# A nanobody interface with glutathione peroxidase

The target was glutathione peroxidase from the Telluria group.

Target sequence: MNATTTPPPLPDRLSVDPKSPHHHLPVLQHDIGIKFNDKERLDVEEYCISEGWIKVAAGKSLDRKGRPMLIKLSGKVEAYYK

Starting nanobody, numbered sequentially like the target: EVQLQESGGGLVQAGGSLRLSCAASGRTSIIDFMGWFRQAPGKEREFVAEIQLSSGSTYYADSVKGRFTISRDNAKNTVYLQMNSLKPEDTAVYYCAAGNDETDVLEYWGQGTQVTVSS

Predicted structure:
């Protein structure tokens, strides 16, 4: 029996932030592709398919505390294993 | 739901000025801060300026400090971006954005207004 060779189903919502309740290491150890409005994105920090959004850092922009400034963009989200 | 509508974009010569407006409507009581972002073709959306609506506290990207001023009129649910000493590198679509202190994420966006600065 080889349960570790099959990746788990991709969740509706997934975050790369270890502090997020949507952080799922068994999923994240695989290479994951994201399309947003039919265009591949490599900068996605969190997605939600059912609500239709992604969170990304706004380039190299920093907030008042020097942390990456996060923005949430609404649109069509697709996730897949590469 | 919150709707944001930008206005005031256009074509201006380098060294000139423009004033952008962003009017918020809908459930405006849920927004705590508003700001401006910009995106040039082939580049990532970058931060320009932000204002806390209750305190009036402002925050600017280094590239615009001293040239751009964000302000608010809470009675009209509107923020403004006064852009002075414009440079060709300021050419972009300018987006109004809004968020709340609970999430601290810019999640409400306008459709954008084009600013073009000719040399």
């Amino acid at each position: 029996m080889n349960a570790t060779t099959t990746p788990p189903p991709l969740p509706d919502r997934l975050s790369v932030d270890p502090k997020s309740p949507h952080h799922h290491l068994p999923v994240l150890q695989h290479d994951i592709g994201i399309k947003f409005n039919d265009k591949e994105r490599l900068d996605v920090e969190e997605y939600c398919i059912s609500e239709g959004w992604i969170k990304v850092a706004a380039g190299k922009s920093l907030d008042r505390k020097g942390r990456p400034m996060l923005i949430k963009l609404s649109g069509k989200v697709e996730a897949y294993y590469k | 739901e919150v709707q944001l509508q930008e206005s005031g974009g256009g074509l201006v010569q380098a060294g000139g000025s423009l004033r952008l407006s962003c009017a918020a409507s809908g459930r405006t009581s849920i927004i705590d801060f508003m700001g401006w972002f910009r995106q040039a073709p082939g580049k990532e959306r970058e931060f320009v300026a932000e204002i806390q609506l209750s305190s009036g506290s402002t925050y600017y990207a280094d590239s615009v400090k001293g040239r751009f001023t964000i302000s608010r009129d809470n009675a009209k649910n509107t923020v403004y971006l006064q852009m002075n000493s414009l440079k060709p590198e300021d050419t972009a679509v300018y987006y109004c954005a809004a968020g709340n202190d609970e999430t601290d994420v810019l999640e409400y966006w306008g459709q954008g207004t084009q600013v073009t600065v000719s040399s």

All structures and binding effects described here were predicted by computation, and none was measured.

## The three CDR loops

Round 1 changed the nanobody's Ser29 to Phe in CDR1 and Thr103 to Asp in CDR3. Neither original residue had steady contact with the target. The variant came out far behind in the prediction, so the starting design remained the reference, the best design so far. No reliable binding pose emerged, and the contacts did not reveal which mutation was responsible.

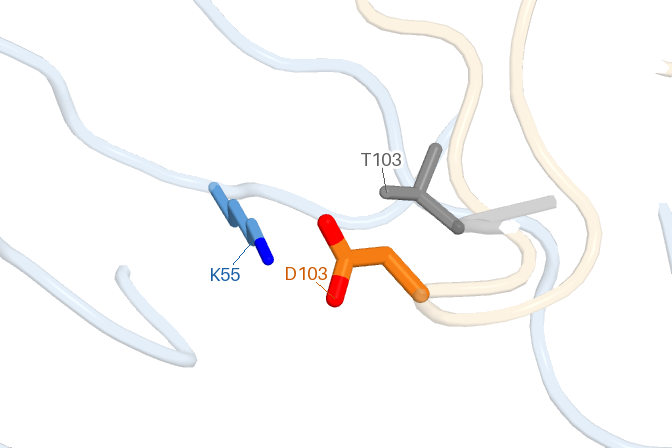
Thr103 to Asp beside target Lys55, with the old side chain gray, the new one orange and target residues blue. The close-ups each come from a single predicted structure, whose polar contacts are dashed; the description keeps to bonds found in a majority of the models.

Round 2 combined Glu50 to Tyr and Thr58 to Ala in CDR2. Glu50 had formed a salt bridge with target Arg64, which Thr58 only grazed. The predicted effect was strongly negative, and the complex could not be placed with confidence. Losing the charge pair was a plausible cause, although neither mutation was tested alone.

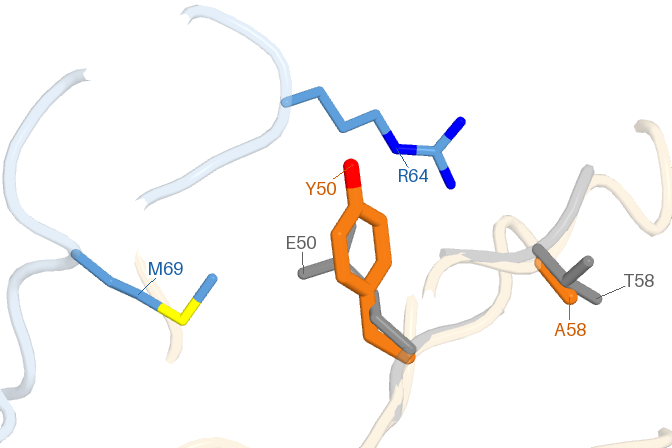
Glu50 to Tyr and Thr58 to Ala, laid onto the reference pose, with target Arg64 and Met69.

Round 3 paired Ser57 to Asn in CDR2 with Leu106 to Val in CDR3. Ser57 had hydrogen-bonded to target Arg64, and Leu106 had made a backbone-to-backbone hydrogen bond with target Lys72. This variant was inferior by the score. Its pose was uncertain, and either contact might have been disturbed.

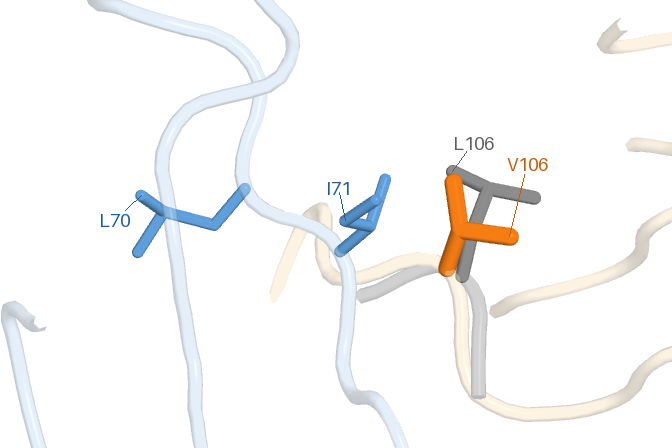
Leu106 to Val with target Leu70 and Ile71.

## CDR3 and the target segment from Arg67 to Lys72

Round 4 changed Val105 to Ala and Leu106 to Phe. Val105 had rested against target Leu70 and Ile71, beside the backbone bond from Leu106 to Lys72. The variant was a better predicted binder and became the reference.

Ala105 kept both contacts and added target Lys55. Phe106 lay against target Met69 and made backbone bonds with both Leu70 and Lys72. The backbone of the nanobody's Thr103 also bonded to Lys55, while its framework lost the packing of Glu44 on target Gly59 and a hydrogen bond from Trp109 to Lys72. A smaller side chain followed by an aromatic one may have seated CDR3 more closely along the target strand, but the credit belonged to the pair.

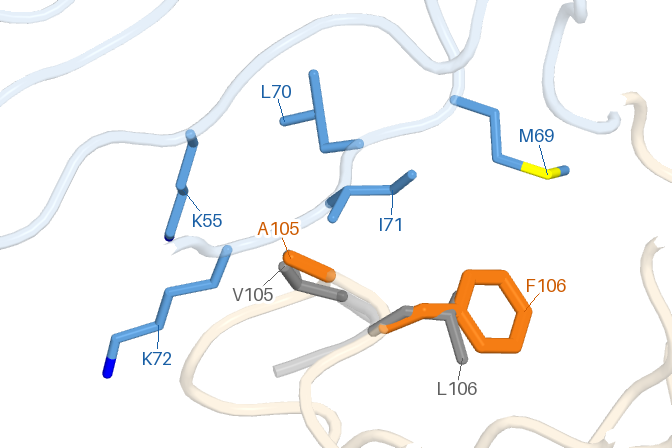
Val105 to Ala and Leu106 to Phe with target Lys55, Met69, Leu70, Ile71 and Lys72.

Round 5 changed Asp104 to Tyr, replacing a CDR3 residue that had formed a salt bridge with target Arg67. The variant came out behind in the prediction. Tyr104 lay against target Lys65 and Arg67 and hydrogen-bonded to both, but framework Phe47 lost its backbone bond to target Ser61. The new neutral contacts apparently did not make up for these losses.

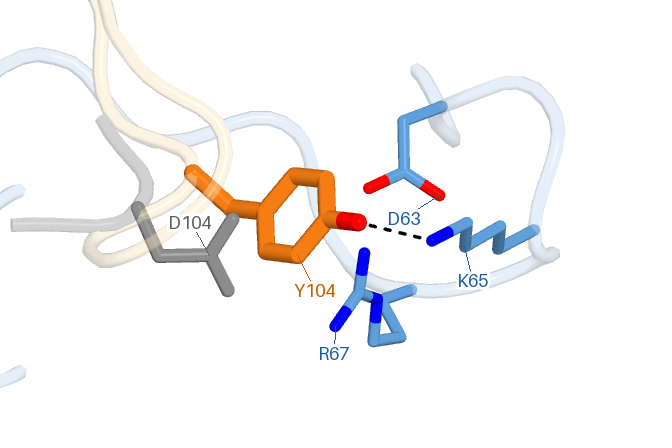
Asp104 to Tyr with target Asp63, Lys65 and Arg67.

## CDR2 and CDR3 along the target's loop and strand

Round 6 changed Tyr59 to His in CDR2. The tyrosine had hydrogen-bonded to the backbone of target Leu62 and Asp63 and lain against both, as well as Arg64 and Met69. The predicted effect was about neutral, and the reference kept Tyr59. Histidine retained the bond to Leu62 and the packing with Asp63 and Arg64, suggesting that a smaller polar ring could do much of the same work.

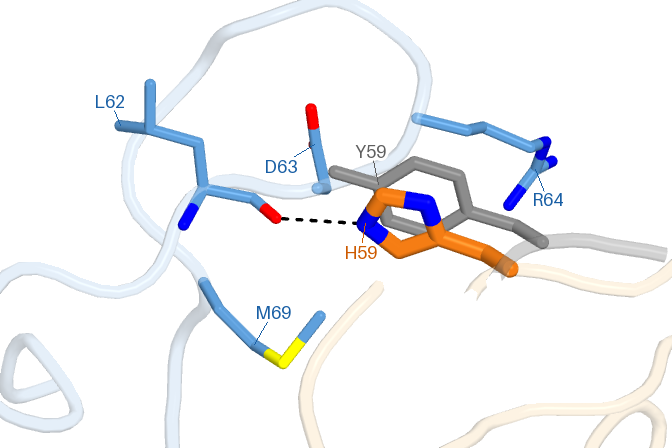
Tyr59 to His with target Leu62, Asp63, Arg64 and Met69.

Round 7 changed Phe106 to Ile, at the position that touched target Met69 and paired with the backbone of Leu70 and Lys72. The result was a much poorer predicted binder, with no dependable pose. Leucine had been tolerated here, so hydrophobicity alone seemed insufficient. Isoleucine, like the valine of round 3, branches next to the backbone and may have crowded the strand pairing.

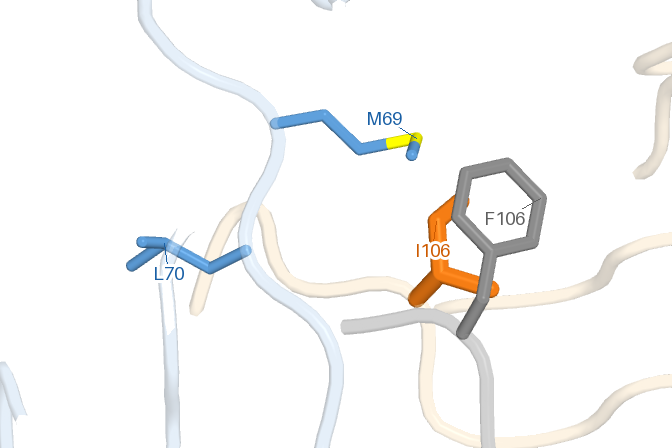
Phe106 to Ile with target Met69 and Leu70.

Round 8 combined Ser57 to Met with Glu107 to Asp in CDR3. Ser57 had hydrogen-bonded to target Arg64, while Glu107 had lain against target Lys72 and formed a salt bridge with it. The pair was far inferior by the score, and the model found no convincing arrangement. Methionine lacks serine's hydroxyl and aspartate has a shorter reach than glutamate, so either could have contributed.

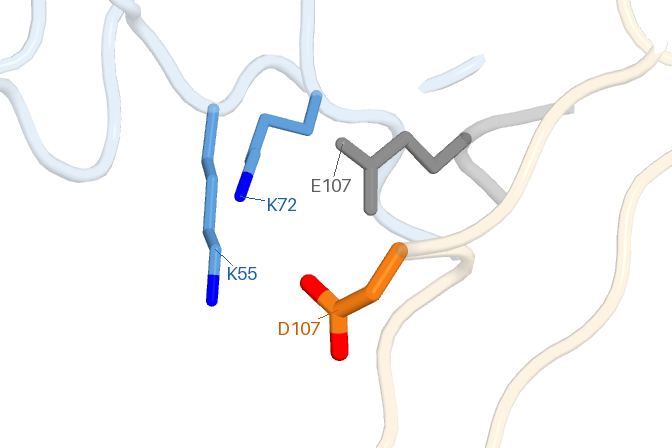
Glu107 to Asp with target Lys55 and Lys72.

Round 9 changed Ser57 to Lys alone, again replacing the hydrogen-bond partner of target Arg64. The predicted effect was large and negative. Lys57 made no lasting contact with the target. A long, positive side chain probably suited this spot beside an arginine less well than a small hydroxyl group did.

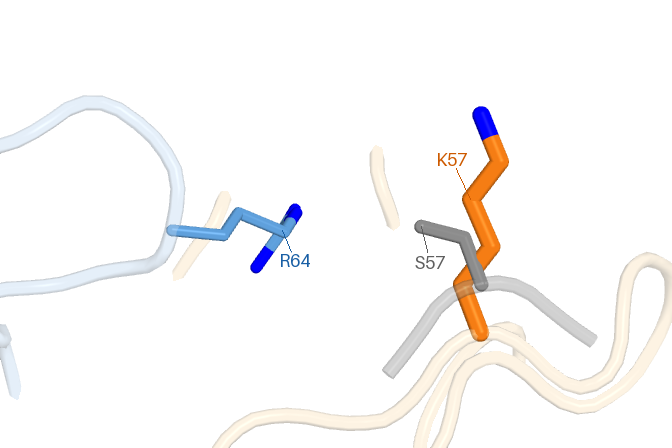
Ser57 to Lys with target Arg64.

Round 10 changed Ala105 to Arg, where the alanine had nestled against target Lys55, Leu70 and Ile71. The variant fell far behind in the prediction and had no well-defined pose. Since valine and alanine had both fitted, arginine was probably too bulky, and its charge may have been repelled by Lys55.

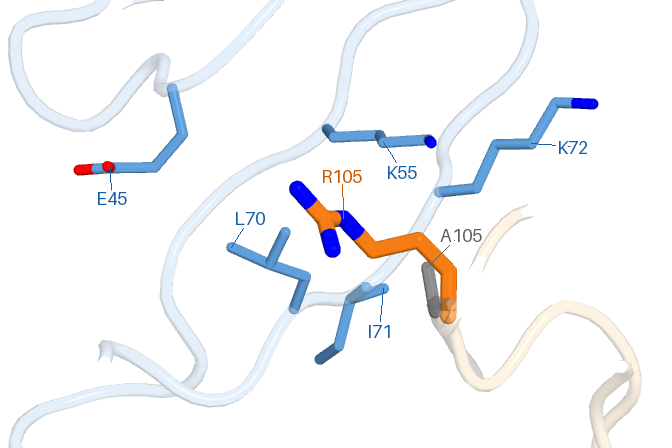
Ala105 to Arg, laid onto the reference pose, with target Glu45, Lys55, Leu70, Ile71 and Lys72.

Round 11 joined Ser57 to Asn with Phe106 to Arg. The serine had bonded to target Arg64, and the phenylalanine had touched Met69 while pairing with the target strand. This was a far poorer predicted binder, whose placement remained unresolved. A charged side chain beside Met69 may have been unfavorable, but the accompanying asparagine prevented a firm conclusion.

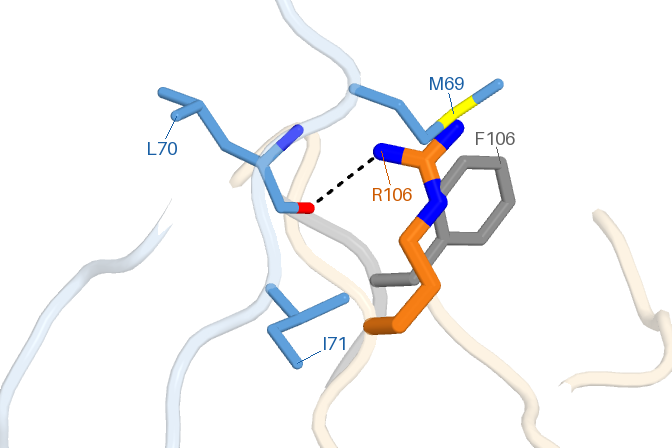
Phe106 to Arg with target Met69, Leu70 and Ile71.

## The target loop around Asp63 and Arg64

Round 12 changed Tyr59 to Ala, removing the ring that had spanned target Leu62, Asp63, Arg64 and Met69. The variant was markedly inferior by the score. Ala59 only brushed the loop. The nanobody's Phe47, Glu50 and Gln52 gained packing contacts, but Phe47 and Ser57 lost their hydrogen bonds and Phe37 left target Met69. Together with the histidine result, this suggested that a polar ring at position 59 helped hold neighboring contacts in place.

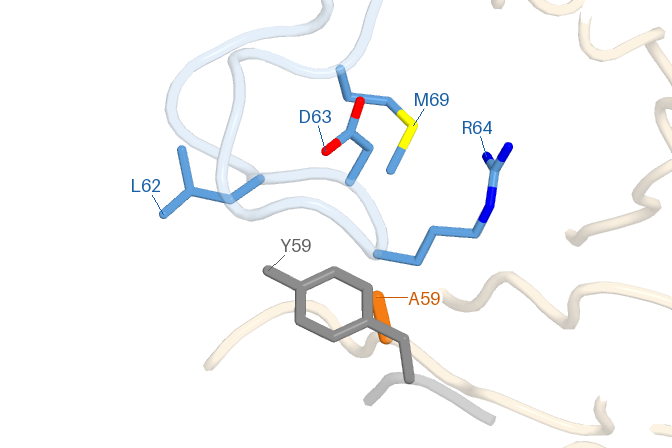
Tyr59 to Ala with target Leu62, Asp63, Arg64 and Met69.

Round 13 changed Asp104 to Phe, again replacing the salt-bridge partner of target Arg67. The predicted effect was negative. Phe104 made only glancing contact with target Asp63 and Arg67, and the nanobody's Ser57 lost its bond to Arg64. Both aromatic replacements had thus fallen short, suggesting that a small acidic residue suited this position despite the like charge of nearby Asp63.

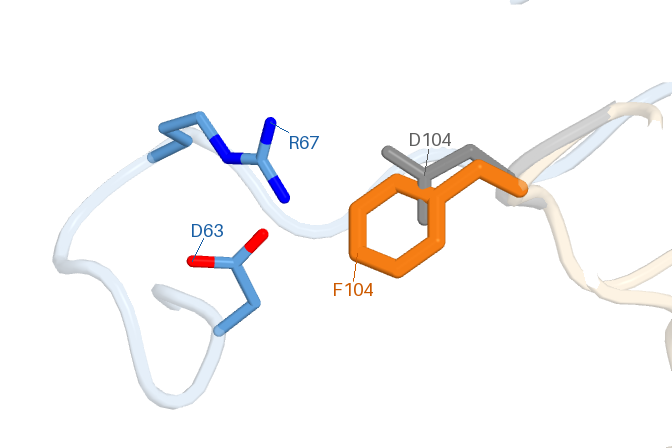
Asp104 to Phe with target Asp63 and Arg67.

Round 14 combined Glu50 to Ala with Tyr59 to Asp. Glu50 had paired with target Arg64, and Tyr59 had covered the loop around it. The variant came out far behind in the prediction, without a trustworthy pose. It gave up both a salt bridge and a ring and may have placed a negative charge near target Asp63, but these effects could not be separated.

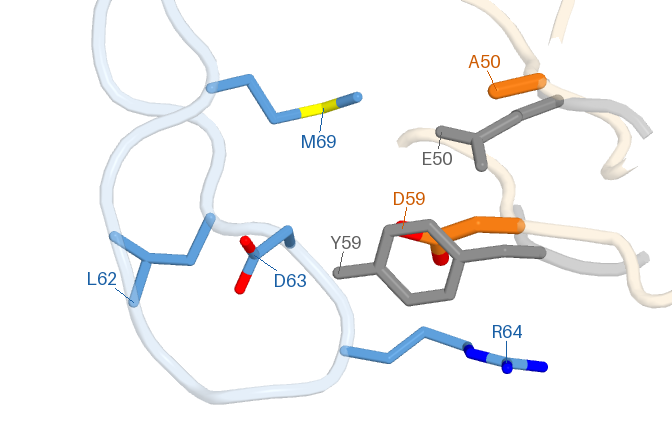
Tyr59 to Asp and Glu50 to Ala with target Leu62, Asp63, Arg64 and Met69.

## Target Lys55, Lys72 and the adjoining loop

Round 15 changed Thr103 to Asp alone. In the reference, the threonine's backbone had hydrogen-bonded to target Lys55. The variant was far superior by the score and became the new reference.

Asp103 kept that bond, lay against target Lys55 and Lys72, and formed salt bridges with both. Framework Glu44 also regained contact with target Gly59. Placing a carboxylate between two lysines probably explained the gain. The same mutation had been part of the poor result in round 1, but there it accompanied Phe29 and lacked Ala105 and Phe106, and either difference could have mattered.

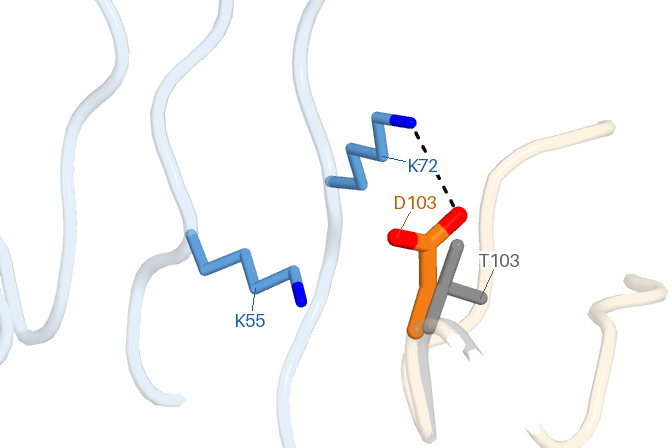
Thr103 to Asp with target Lys55 and Lys72.

Round 16 paired Tyr59 to Gln with Glu107 to Trp. Tyr59 had bonded to the backbone of target Leu62 and Asp63 and touched Asp63, Arg64 and Met69, while Glu107 had rested on target Lys72. The predicted effect was strongly negative.

Gln59 bonded to the backbone of Leu62 and Arg64 but packed only against Asp63. Trp107 contacted target Trp53, Lys72 and Ser74, and the nanobody's Phe47 gained packing with target Ser61. However, Asp103 lost its salt bridge to Lys55 and Glu44 left Gly59. These losses and the missing ring probably outweighed the new contacts, although neither mutation could be blamed alone.

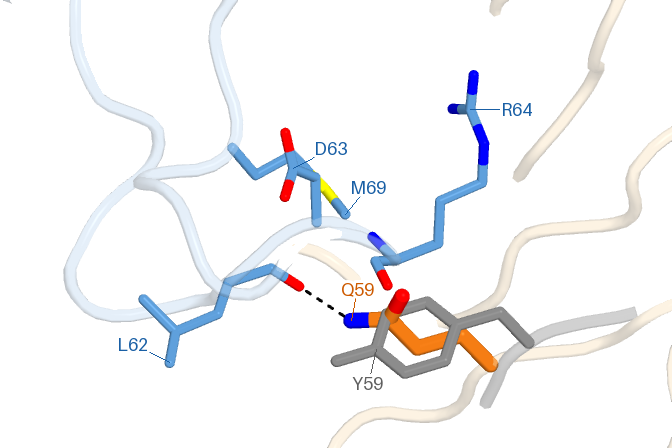
Tyr59 to Gln with target Leu62, Asp63, Arg64 and Met69.

## The interface as a whole

The best design came from round 15 and carried Thr103 to Asp, Val105 to Ala and Leu106 to Phe. It was a far better predicted binder than the starting nanobody, and its interface was modelled with confidence.

Final sequence: EVQLQESGGGLVQAGGSLRLSCAASGRTSIIDFMGWFRQAPGKEREFVAEIQLSSGSTYYADSVKGRFTISRDNAKNTVYLQMNSLKPEDTAVYYCAAGNDEDDAFEYWGQGTQVTVSS

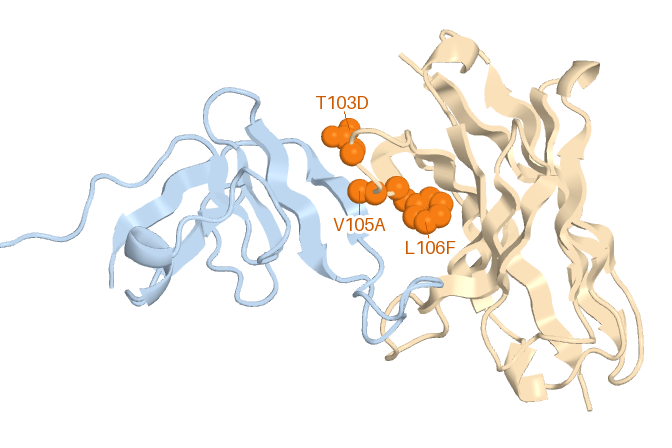
The final complex, with the target pale blue, the nanobody pale orange and side chains that differ from the start shown as orange spheres.

The predictions favored a CDR3 that paired with the target's backbone at Leu70 and Lys72. This called for an acidic residue at nanobody position 103 between target Lys55 and Lys72, and a small nonpolar one at 105, best as Ala together with Phe106. Asp104 was preferred to aromatic residues, although its salt bridge to target Arg67 was not evident in the final model.

On the target loop from Leu62 to Arg64, the predictions favored a small hydrogen-bonding residue at nanobody position 57 and a polar ring, Tyr or His, at 59. Framework Phe37, Phe47 and Trp109 covered the target's hydrophobic Ala58, Met69 and Ile71 and were never varied. Keeping Glu50 and Glu107 appeared prudent, though both were changed only in pairs.

The predictions disfavored long positive side chains at nanobody positions 57 and 105, isoleucine at 106, aromatic residues at 104, and loss of the ring at 59.